Target: Flavodoxin, from Bacillales (the sequence may be one domain of it).

Target sequence: MKSVAIVYASMSGNTEAIADIILEKLKSHPIQADLLEIVDLDSATELQEYDMVFLGLYTWGDGEYPDESLDLVEELEELNLSSKAFALFGSGDHSYPHFCGAVDMLEELIENRGGVLAAKSLKIELSPNESDEKRIEDFVNEAWNHIQKGAAVE

Starting minibinder, the first template: SNHPKPRSKKEFKLVRNLISETMQKVEKLIQTNPVSEEFKKKLRIELQSRMHGLALKYGYVTDEPLDVKKLKEDLEKVKEDLKKMIEEELKK

Predicted structure:
Amino acid sequence: MKSVAIVYASMSGNTEAIADIILEKLKSHPIQADLLEIVDLDSATELQEYDMVFLGLYTWGDGEYPDESLDLVEELEELNLSSKAFALFGSGDHSYPHFCGAVDMLEELIENRGGVLAAKSLKIELSPNESDEKRIEDFVNEAWNHIQKGAAVE
Amino acid sequence: SNHPKPRSKKEFKLVRNLISETMQKVEKLIQTNPVSEEFKKKLRIELQSRMHGLALKYGYVTDEPLDVKKLKEDLEKVKEDLKKMIEEELKK
Repeated sequence: MKSVAIVYASMSGNTEAIADIILEKLKSHPIQADLLEIVDLDSATELQEYDMVFLGLYTWGDGEYPDESLDLVEELEELNLSSKAFALFGSGDHSYPHFCGAVDMLEELIENRGGVLAAKSLKIELSPNESDEKRIEDFVNEAWNHIQKGAAVE
Repeated sequence: SNHPKPRSKKEFKLVRNLISETMQKVEKLIQTNPVSEEFKKKLRIELQSRMHGLALKYGYVTDEPLDVKKLKEDLEKVKEDLKKMIEEELKK
């Protein structure tokens, strides 16, 4: 049984909606999943106990991290992530030039610290619609396949 | 770090929930009114700017305790202002 955290920051509800659908789609897999808001984490080291972390951020303005995620981001910048698997997601708004720029910065941060992206990052405009649910399902399955292959190698 | 520190989990979530409810109501207004797509983008930028300011003002530690009544008044003002922007655009 794999353990997974879904960790997110959400202000408008858009990123929370993606996280809720991720949780629902994970139910078809042999996974113990925890749904966590970033404000509920005391430390980034709590995430080390999971086999994989889905990490979701909305983007502030033109490509900025959510203010409530800044402590977590700083902690991650100082950790050695040791090939830990992450799957990144977020909500953005094409009204701004840097659509989901916080997700792009988070990708670079995680890889620079030795982490591994288990799936192509999922970027959704505003709230998820019906076609986005299929995109979320594919994202979840891609991430599951990654950590299942890791277990098979042992 | 010099960046803002959230209030207690309970207080931050209360502020976030009130902001989220207002943002969702205003987004529905934007989606359902027959203004141009360019004007809808202007409304969304204004909404996000205003809500970012309120999130910082109320959701993070300051010298003042959280004033929920004032937050609700400020949120209603944002909604009223954006409604007026839509109404004025529709008169053109």

Every structure and every binding outcome described here is a computer prediction; none of it has been measured.

### Variant 1: M23A

The mutation swaps Met23, in the binder's first helix, for alanine. The variant is predicted to bind much more weakly, so the template stays as it is.

In the template, Met23 rests against the target's Ser12, in a loop that other residues of the same binder helix also touch. With alanine there, the model no longer settles on a reliable arrangement of the two proteins, so no new contacts can be read. A likely reason is size: alanine is much shorter than methionine and offers far less nonpolar surface.

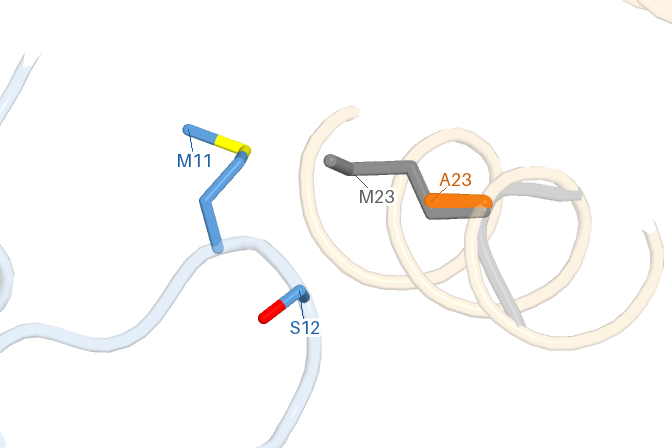
M23A laid onto the earlier design's pose, with the old side chain in gray, the new one in orange and the target's Met11 and Ser12 in blue. In every panel, a dashed line is a polar contact in that particular model; the text goes by what most predictions agree on, which may be fewer bonds.

### Variant 2: Q48N

Here Gln48, in the binder's second helix, becomes asparagine. In silico the variant performs about as well as the template, which is kept.

Gln48 lies against the target's Trp60 and Tyr96, and its side chain hydrogen-bonds to Tyr96 and to the backbone of Gly61. Asn48 keeps only slight contact with Tyr96 and the target's Asp93. Asparagine has the same amide group on a shorter chain, which probably explains the reduced reach. The contacts don't explain why losing so much costs so little.

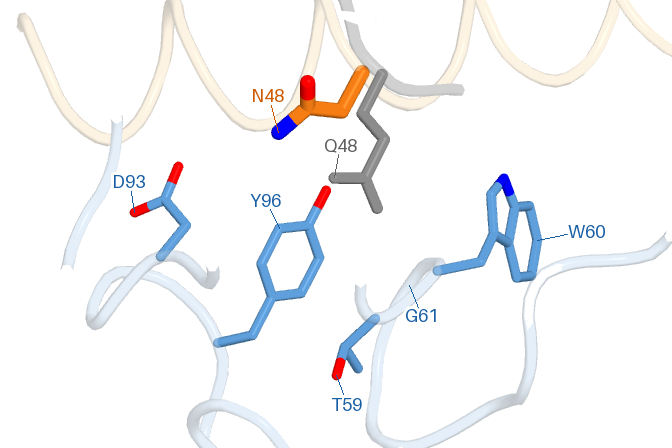
Q48N, with the target's Thr59, Trp60, Gly61, Asp93 and Tyr96.

### Variant 3: S1T, F12H, I45K

Three mutations come together: Ser1 to threonine in the N-terminal loop, Phe12 to histidine in helix 1, and Ile45 to lysine in helix 2. The trio is predicted to impair binding severely, and the template is unchanged.

Ser1 has only a marginal contact with the target's Glu74. Phe12 packs against the target's Val39 and Glu68, while Ile45 packs against Ser95 and Tyr96. The variant gives no dependable complex in which to see the replacements. Two nonpolar side chains give way to more polar ones, which may be the problem, but the trial can't say which mutation does the damage.

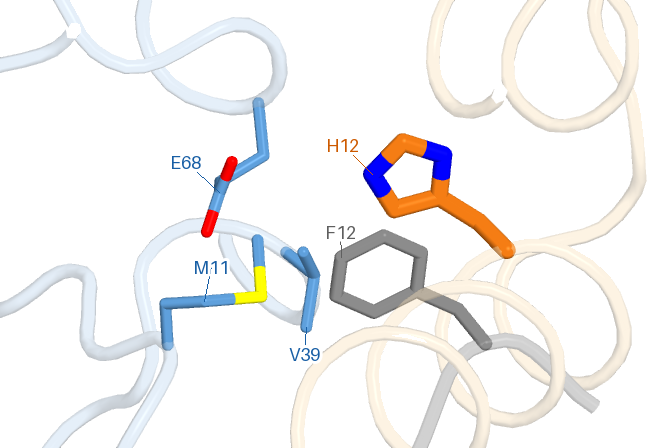
F12H, with the target's Met11, Val39 and Glu68.

### Variant 4: Q48H

Position 48 again, this time with histidine. The variant is predicted to bind more weakly than the template, which carries on.

His48 makes only light contact with the target's Trp60, Asp93 and Tyr96, and both of glutamine's hydrogen bonds are gone. Elsewhere, the binder's Arg44 picks up a salt bridge with Asp93, while Leu56 loses its packing on the target's Asp67. Histidine's ring is probably a poor stand-in for glutamine's flexible amide. Lost hydrogen bonds can't be the whole story, though, since Asn48 also lost them at little predicted cost.

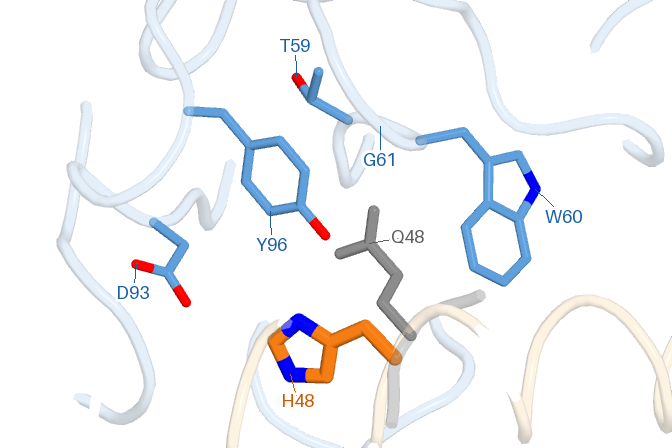
Q48H, with the target's Thr59, Trp60, Gly61, Asp93 and Tyr96.

### Variant 5: S1A, H52I, L56Y

Ser1 becomes alanine, and two helix 2 residues change with it: His52 to isoleucine and Leu56 to tyrosine. This combination underperforms the template in silico by a wide margin and is dropped.

In the template, His52 packs on the target's Trp60 and hydrogen-bonds to both Trp60 and Asp67. Leu56 packs on that same Asp67, and Ser1 scarcely meets Glu74. The predicted complex is too uncertain to show what the new residues do. Isoleucine cannot form histidine's side-chain hydrogen bonds, a plausible part of the loss, but the three effects can't be separated.

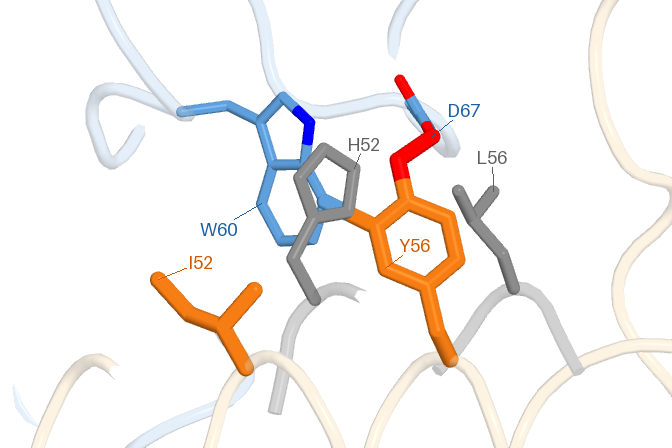
H52I and L56Y, with the target's Trp60 and Asp67.

### Variant 6: S49D

Ser49, in helix 2, becomes aspartate. The variant is predicted to bind more tightly, and S49D is carried forward in the new template.

Ser49 has no lasting contact with the target, and Asp49 gains only a faint one with Tyr96. That is thin evidence for a clear predicted improvement. The mutation adds a negative charge at the edge of the interface, but the contacts don't show why that helps.

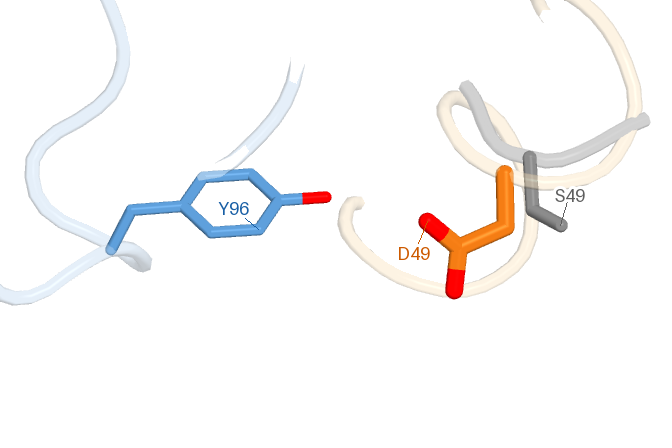
S49D, with the target's Tyr96.

### Variant 7: S1R, Q48L, H52E

On the updated template, Ser1 becomes arginine, Gln48 leucine and His52 glutamate. Together they are predicted to weaken binding greatly, so none is kept.

Before the change, Ser1 brushes the target's Asp71 and Glu74. Gln48 has its contacts with Trp60, Gly61 and Tyr96, and His52 bonds to Trp60 and Asp67. Afterwards the model offers no trustworthy pose. Glutamate would bring a negative charge towards the target's acidic Asp67, a likely source of repulsion. Leucine also gives up the amide at position 48, and the blame can't be divided.

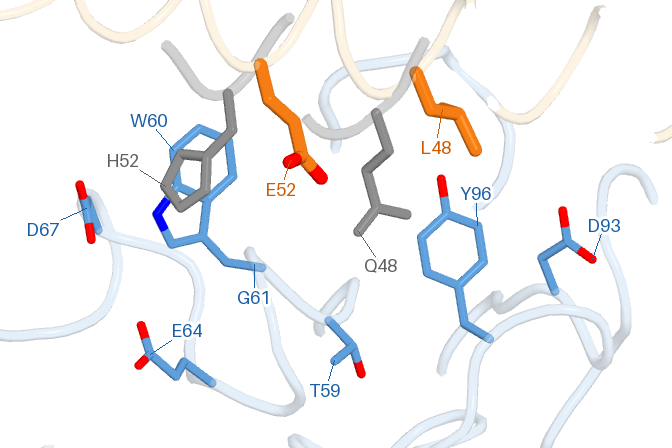
Q48L and H52E, with the target's Thr59, Trp60, Gly61, Glu64, Asp67, Asp93 and Tyr96.

### Variant 8: K13Q, S20Y, R44W

Two helix 1 residues change, Lys13 to glutamine and Ser20 to tyrosine, along with Arg44 to tryptophan in helix 2. The variant is predicted to bind far more weakly, and the template stands.

Lys13 forms salt bridges with the target's Glu37 and Asp40. Ser20 sits on Ser12 and hydrogen-bonds to its backbone, while Arg44 lightly touches Asp93, Ser95 and Leu126. No confident arrangement survives the three mutations. Neutral glutamine can't replace lysine's salt bridges, which may contribute, but the large aromatic residues arrive at the same time.

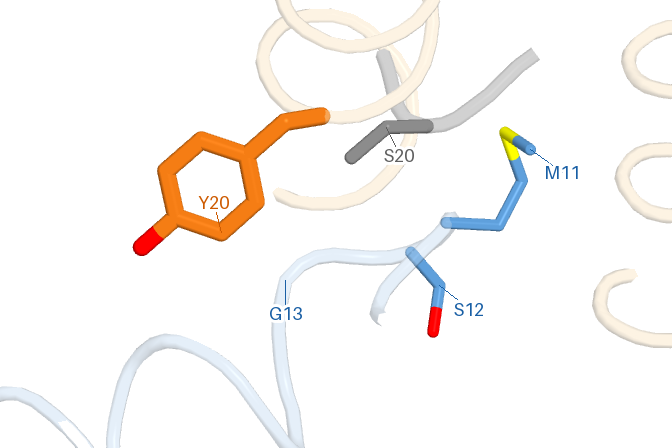
S20Y, with the target's Met11, Ser12 and Gly13.

### Variant 9: D49M

Asp49, introduced earlier, is replaced by methionine. The variant is predicted to impair binding, and the template keeps Asp49.

Met49 loses even the faint touch on the target's Tyr96. Other contacts shift too. Ser20 no longer packs on Ser12, Gln48 loses its hydrogen bond to the backbone of Gly61, and Leu56 comes away from Asp67. In return, Met23 packs on Met11 and Arg44 on Leu126. Methionine is uncharged and nonpolar, so this position may simply not reward added greasy surface.

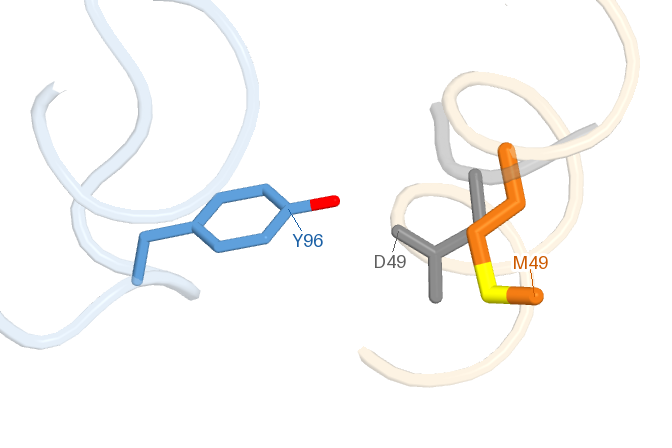
D49M, with the target's Tyr96.

### Variant 10: R16K

Arg16, in helix 1, becomes lysine, a swap that preserves the positive charge. Even so, it is predicted to bind much more weakly, and the template keeps arginine.

Both residues pack on the target's Met11 and form a salt bridge with Glu37. What lysine loses is arginine's hydrogen bond to the backbone of Ser10. Farther away, Gln48 and Leu56 lose their contacts with Gly61 and Asp67, while Met23 gains packing on Met11. Arginine's larger head group can form more hydrogen bonds than lysine's, so charge alone is probably not enough here.

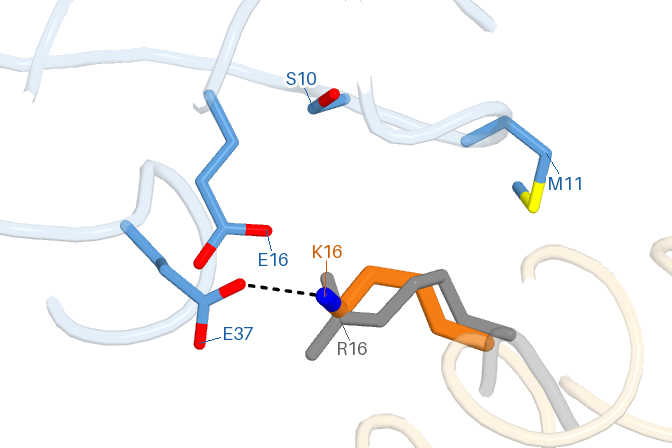
R16K, with the target's Ser10, Met11, Glu16 and Glu37.

### Variant 11: S20R

Ser20, in helix 1, becomes arginine. The variant outperforms the template in silico, and S20R joins S49D in the new one.

Serine's contacts are confined to the target's Ser12. Arg20 packs across Met11, Ser12 and Gly13, hydrogen-bonds to the backbone of Ser10 and Met11, and forms a salt bridge with Glu16. The likely gain comes from a long, positively charged side chain that reaches both the loop and a nearby acid.

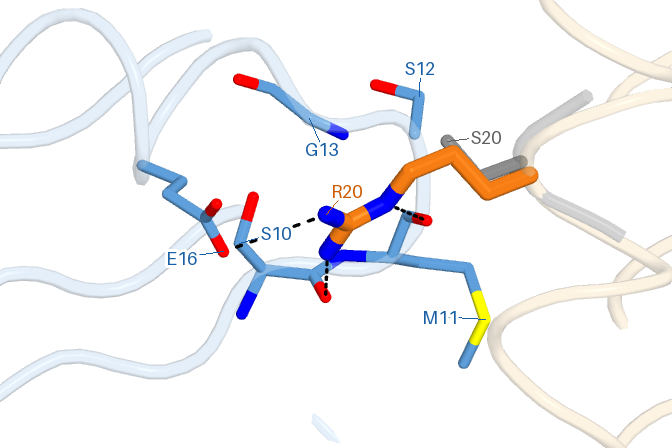
S20R, with the target's Ser10, Met11, Ser12, Gly13 and Glu16.

### Variant 12: H3K

His3, in the N-terminal loop, becomes lysine. The variant is predicted to bind far more weakly, so histidine stays.

His3 packs on the target's Leu70 and Asp71 and hydrogen-bonds to Asp71 and Glu74. Lys3 keeps the packing and forms salt bridges with both acids, which looks favorable on paper. Nothing at the site accounts for the drop. The visible losses are distant: Gln48 from Gly61's backbone and Leu56 from Asp67, while Arg16 gains a hydrogen bond to Ser10's backbone.

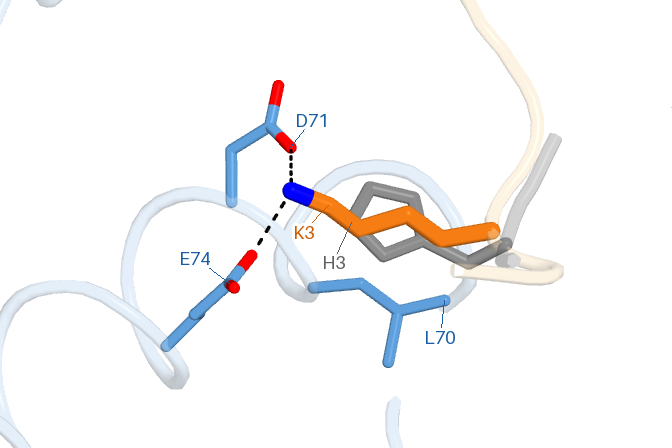
H3K, with the target's Leu70, Asp71 and Glu74.

### Variant 13: H52R, Y60F, D67N

His52, in helix 2, becomes arginine, and two loop residues of the binder change with it: Tyr60 to phenylalanine and Asp67 to asparagine. The set is predicted to improve binding, and all three mutations enter the template.

Arg52 still packs on the target's Trp60 and now forms salt bridges with the target's Glu64 and Asp67. Phe60 gives up a hydrogen bond to Glu68's backbone but packs on both Asp67 and Glu68. The binder's own residue 67 has no steady contact before or after. Lys5, Pro6 and Lys9 also gain contacts, with Asp71, Glu68 and Val39. Arginine's positive charge suits two acidic neighbors, though its share of the gain isn't isolated.

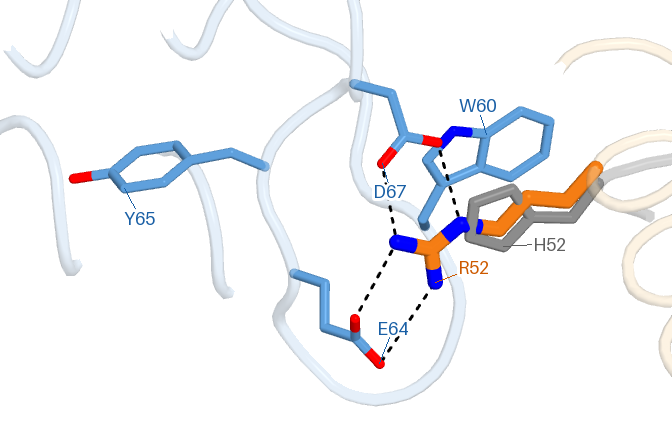
H52R, with the target's Trp60, Glu64, Tyr65 and Asp67.

### Variant 14: R20K

Arg20 becomes lysine. The variant is predicted to bind about as well as the template, which keeps arginine.

Lys20 retains the salt bridge with the target's Glu16 and the packing on Ser12 and Gly13. It loses the backbone hydrogen bonds and the packing on Met11, although the binder's Met23 now packs there. The shared positive charge may be what matters most at this position.

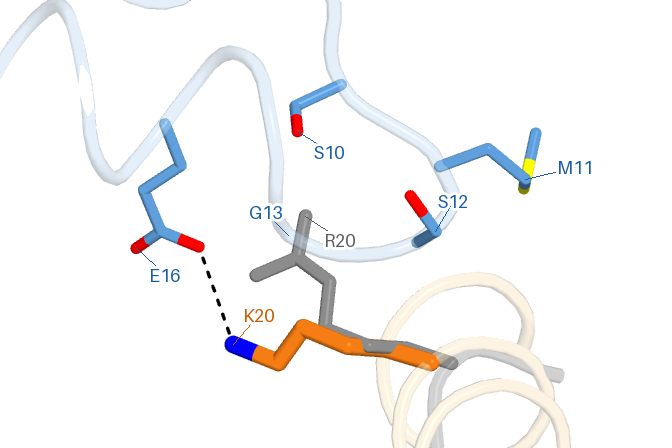
R20K, with the target's Ser10, Met11, Ser12, Gly13 and Glu16.

### Variant 15: L56D

Leu56, in helix 2, becomes aspartate. The mutation is predicted to impair binding severely, and the template keeps leucine.

Leu56 packs on the target's Asp67. Asp56 instead places a negative charge close to that acid, so repulsion is the likely reason. Lys9 also loses its packing on Val39, while Arg44 gains some on Leu126.

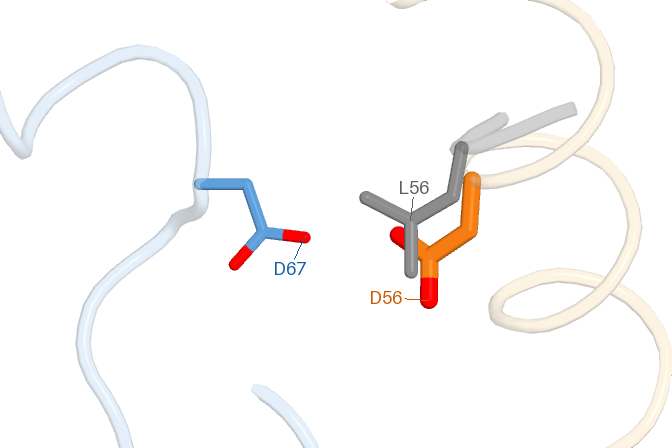
L56D, with the target's Asp67.

### The final design

The best design is the template set by variant 13, carrying S20R, S49D, H52R, Y60F and D67N. It is predicted to bind much more tightly than the starting design.

Final sequence: SNHPKPRSKKEFKLVRNLIRETMQKVEKLIQTNPVSEEFKKKLRIELQDRMRGLALKYGFVTDEPLNVKKLKEDLEKVKEDLKKMIEEELKK

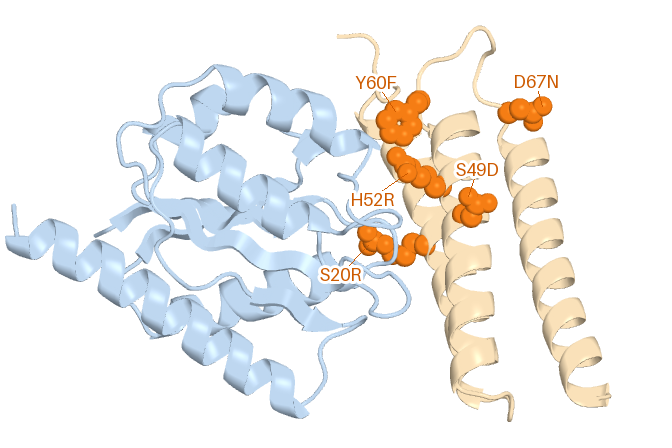
The whole final complex, with the target in pale blue, the binder in pale orange and the side chains that differ from the start as orange spheres.

### What this target wants from a binder

The predictions favor a binder that meets this acidic, loop-rich surface with well-placed positive charge and a few nonpolar anchors. Along helix 1, position 16 favors arginine specifically, since lysine is predicted to be much weaker. Position 20 favors a long, positive side chain: arginine and lysine come out about level, and arginine beats serine. Position 23 needs more bulk than alanine. Phe12 and Lys13 make sensible contacts with Val39 and with the acids Glu37 and Asp40, but their replacements were only tried in groups.

On helix 2, position 48 favors a side-chain amide, with glutamine and asparagine similar and histidine weaker. Position 49 favors aspartate over serine or methionine, for reasons the contacts leave open. Arginine at 52 fits the neighboring Glu64 and Asp67, though its benefit comes bundled with two other mutations. Leucine suits 56, where aspartate is strongly disfavored. Ile45 packs well by Tyr96, but its own importance is untested.

The main thing to avoid is negative charge facing the target's Asp67. The other caution is to treat positive charge as a cure-all: lysine at position 3 gains salt bridges, yet is predicted to bind far more weakly than histidine.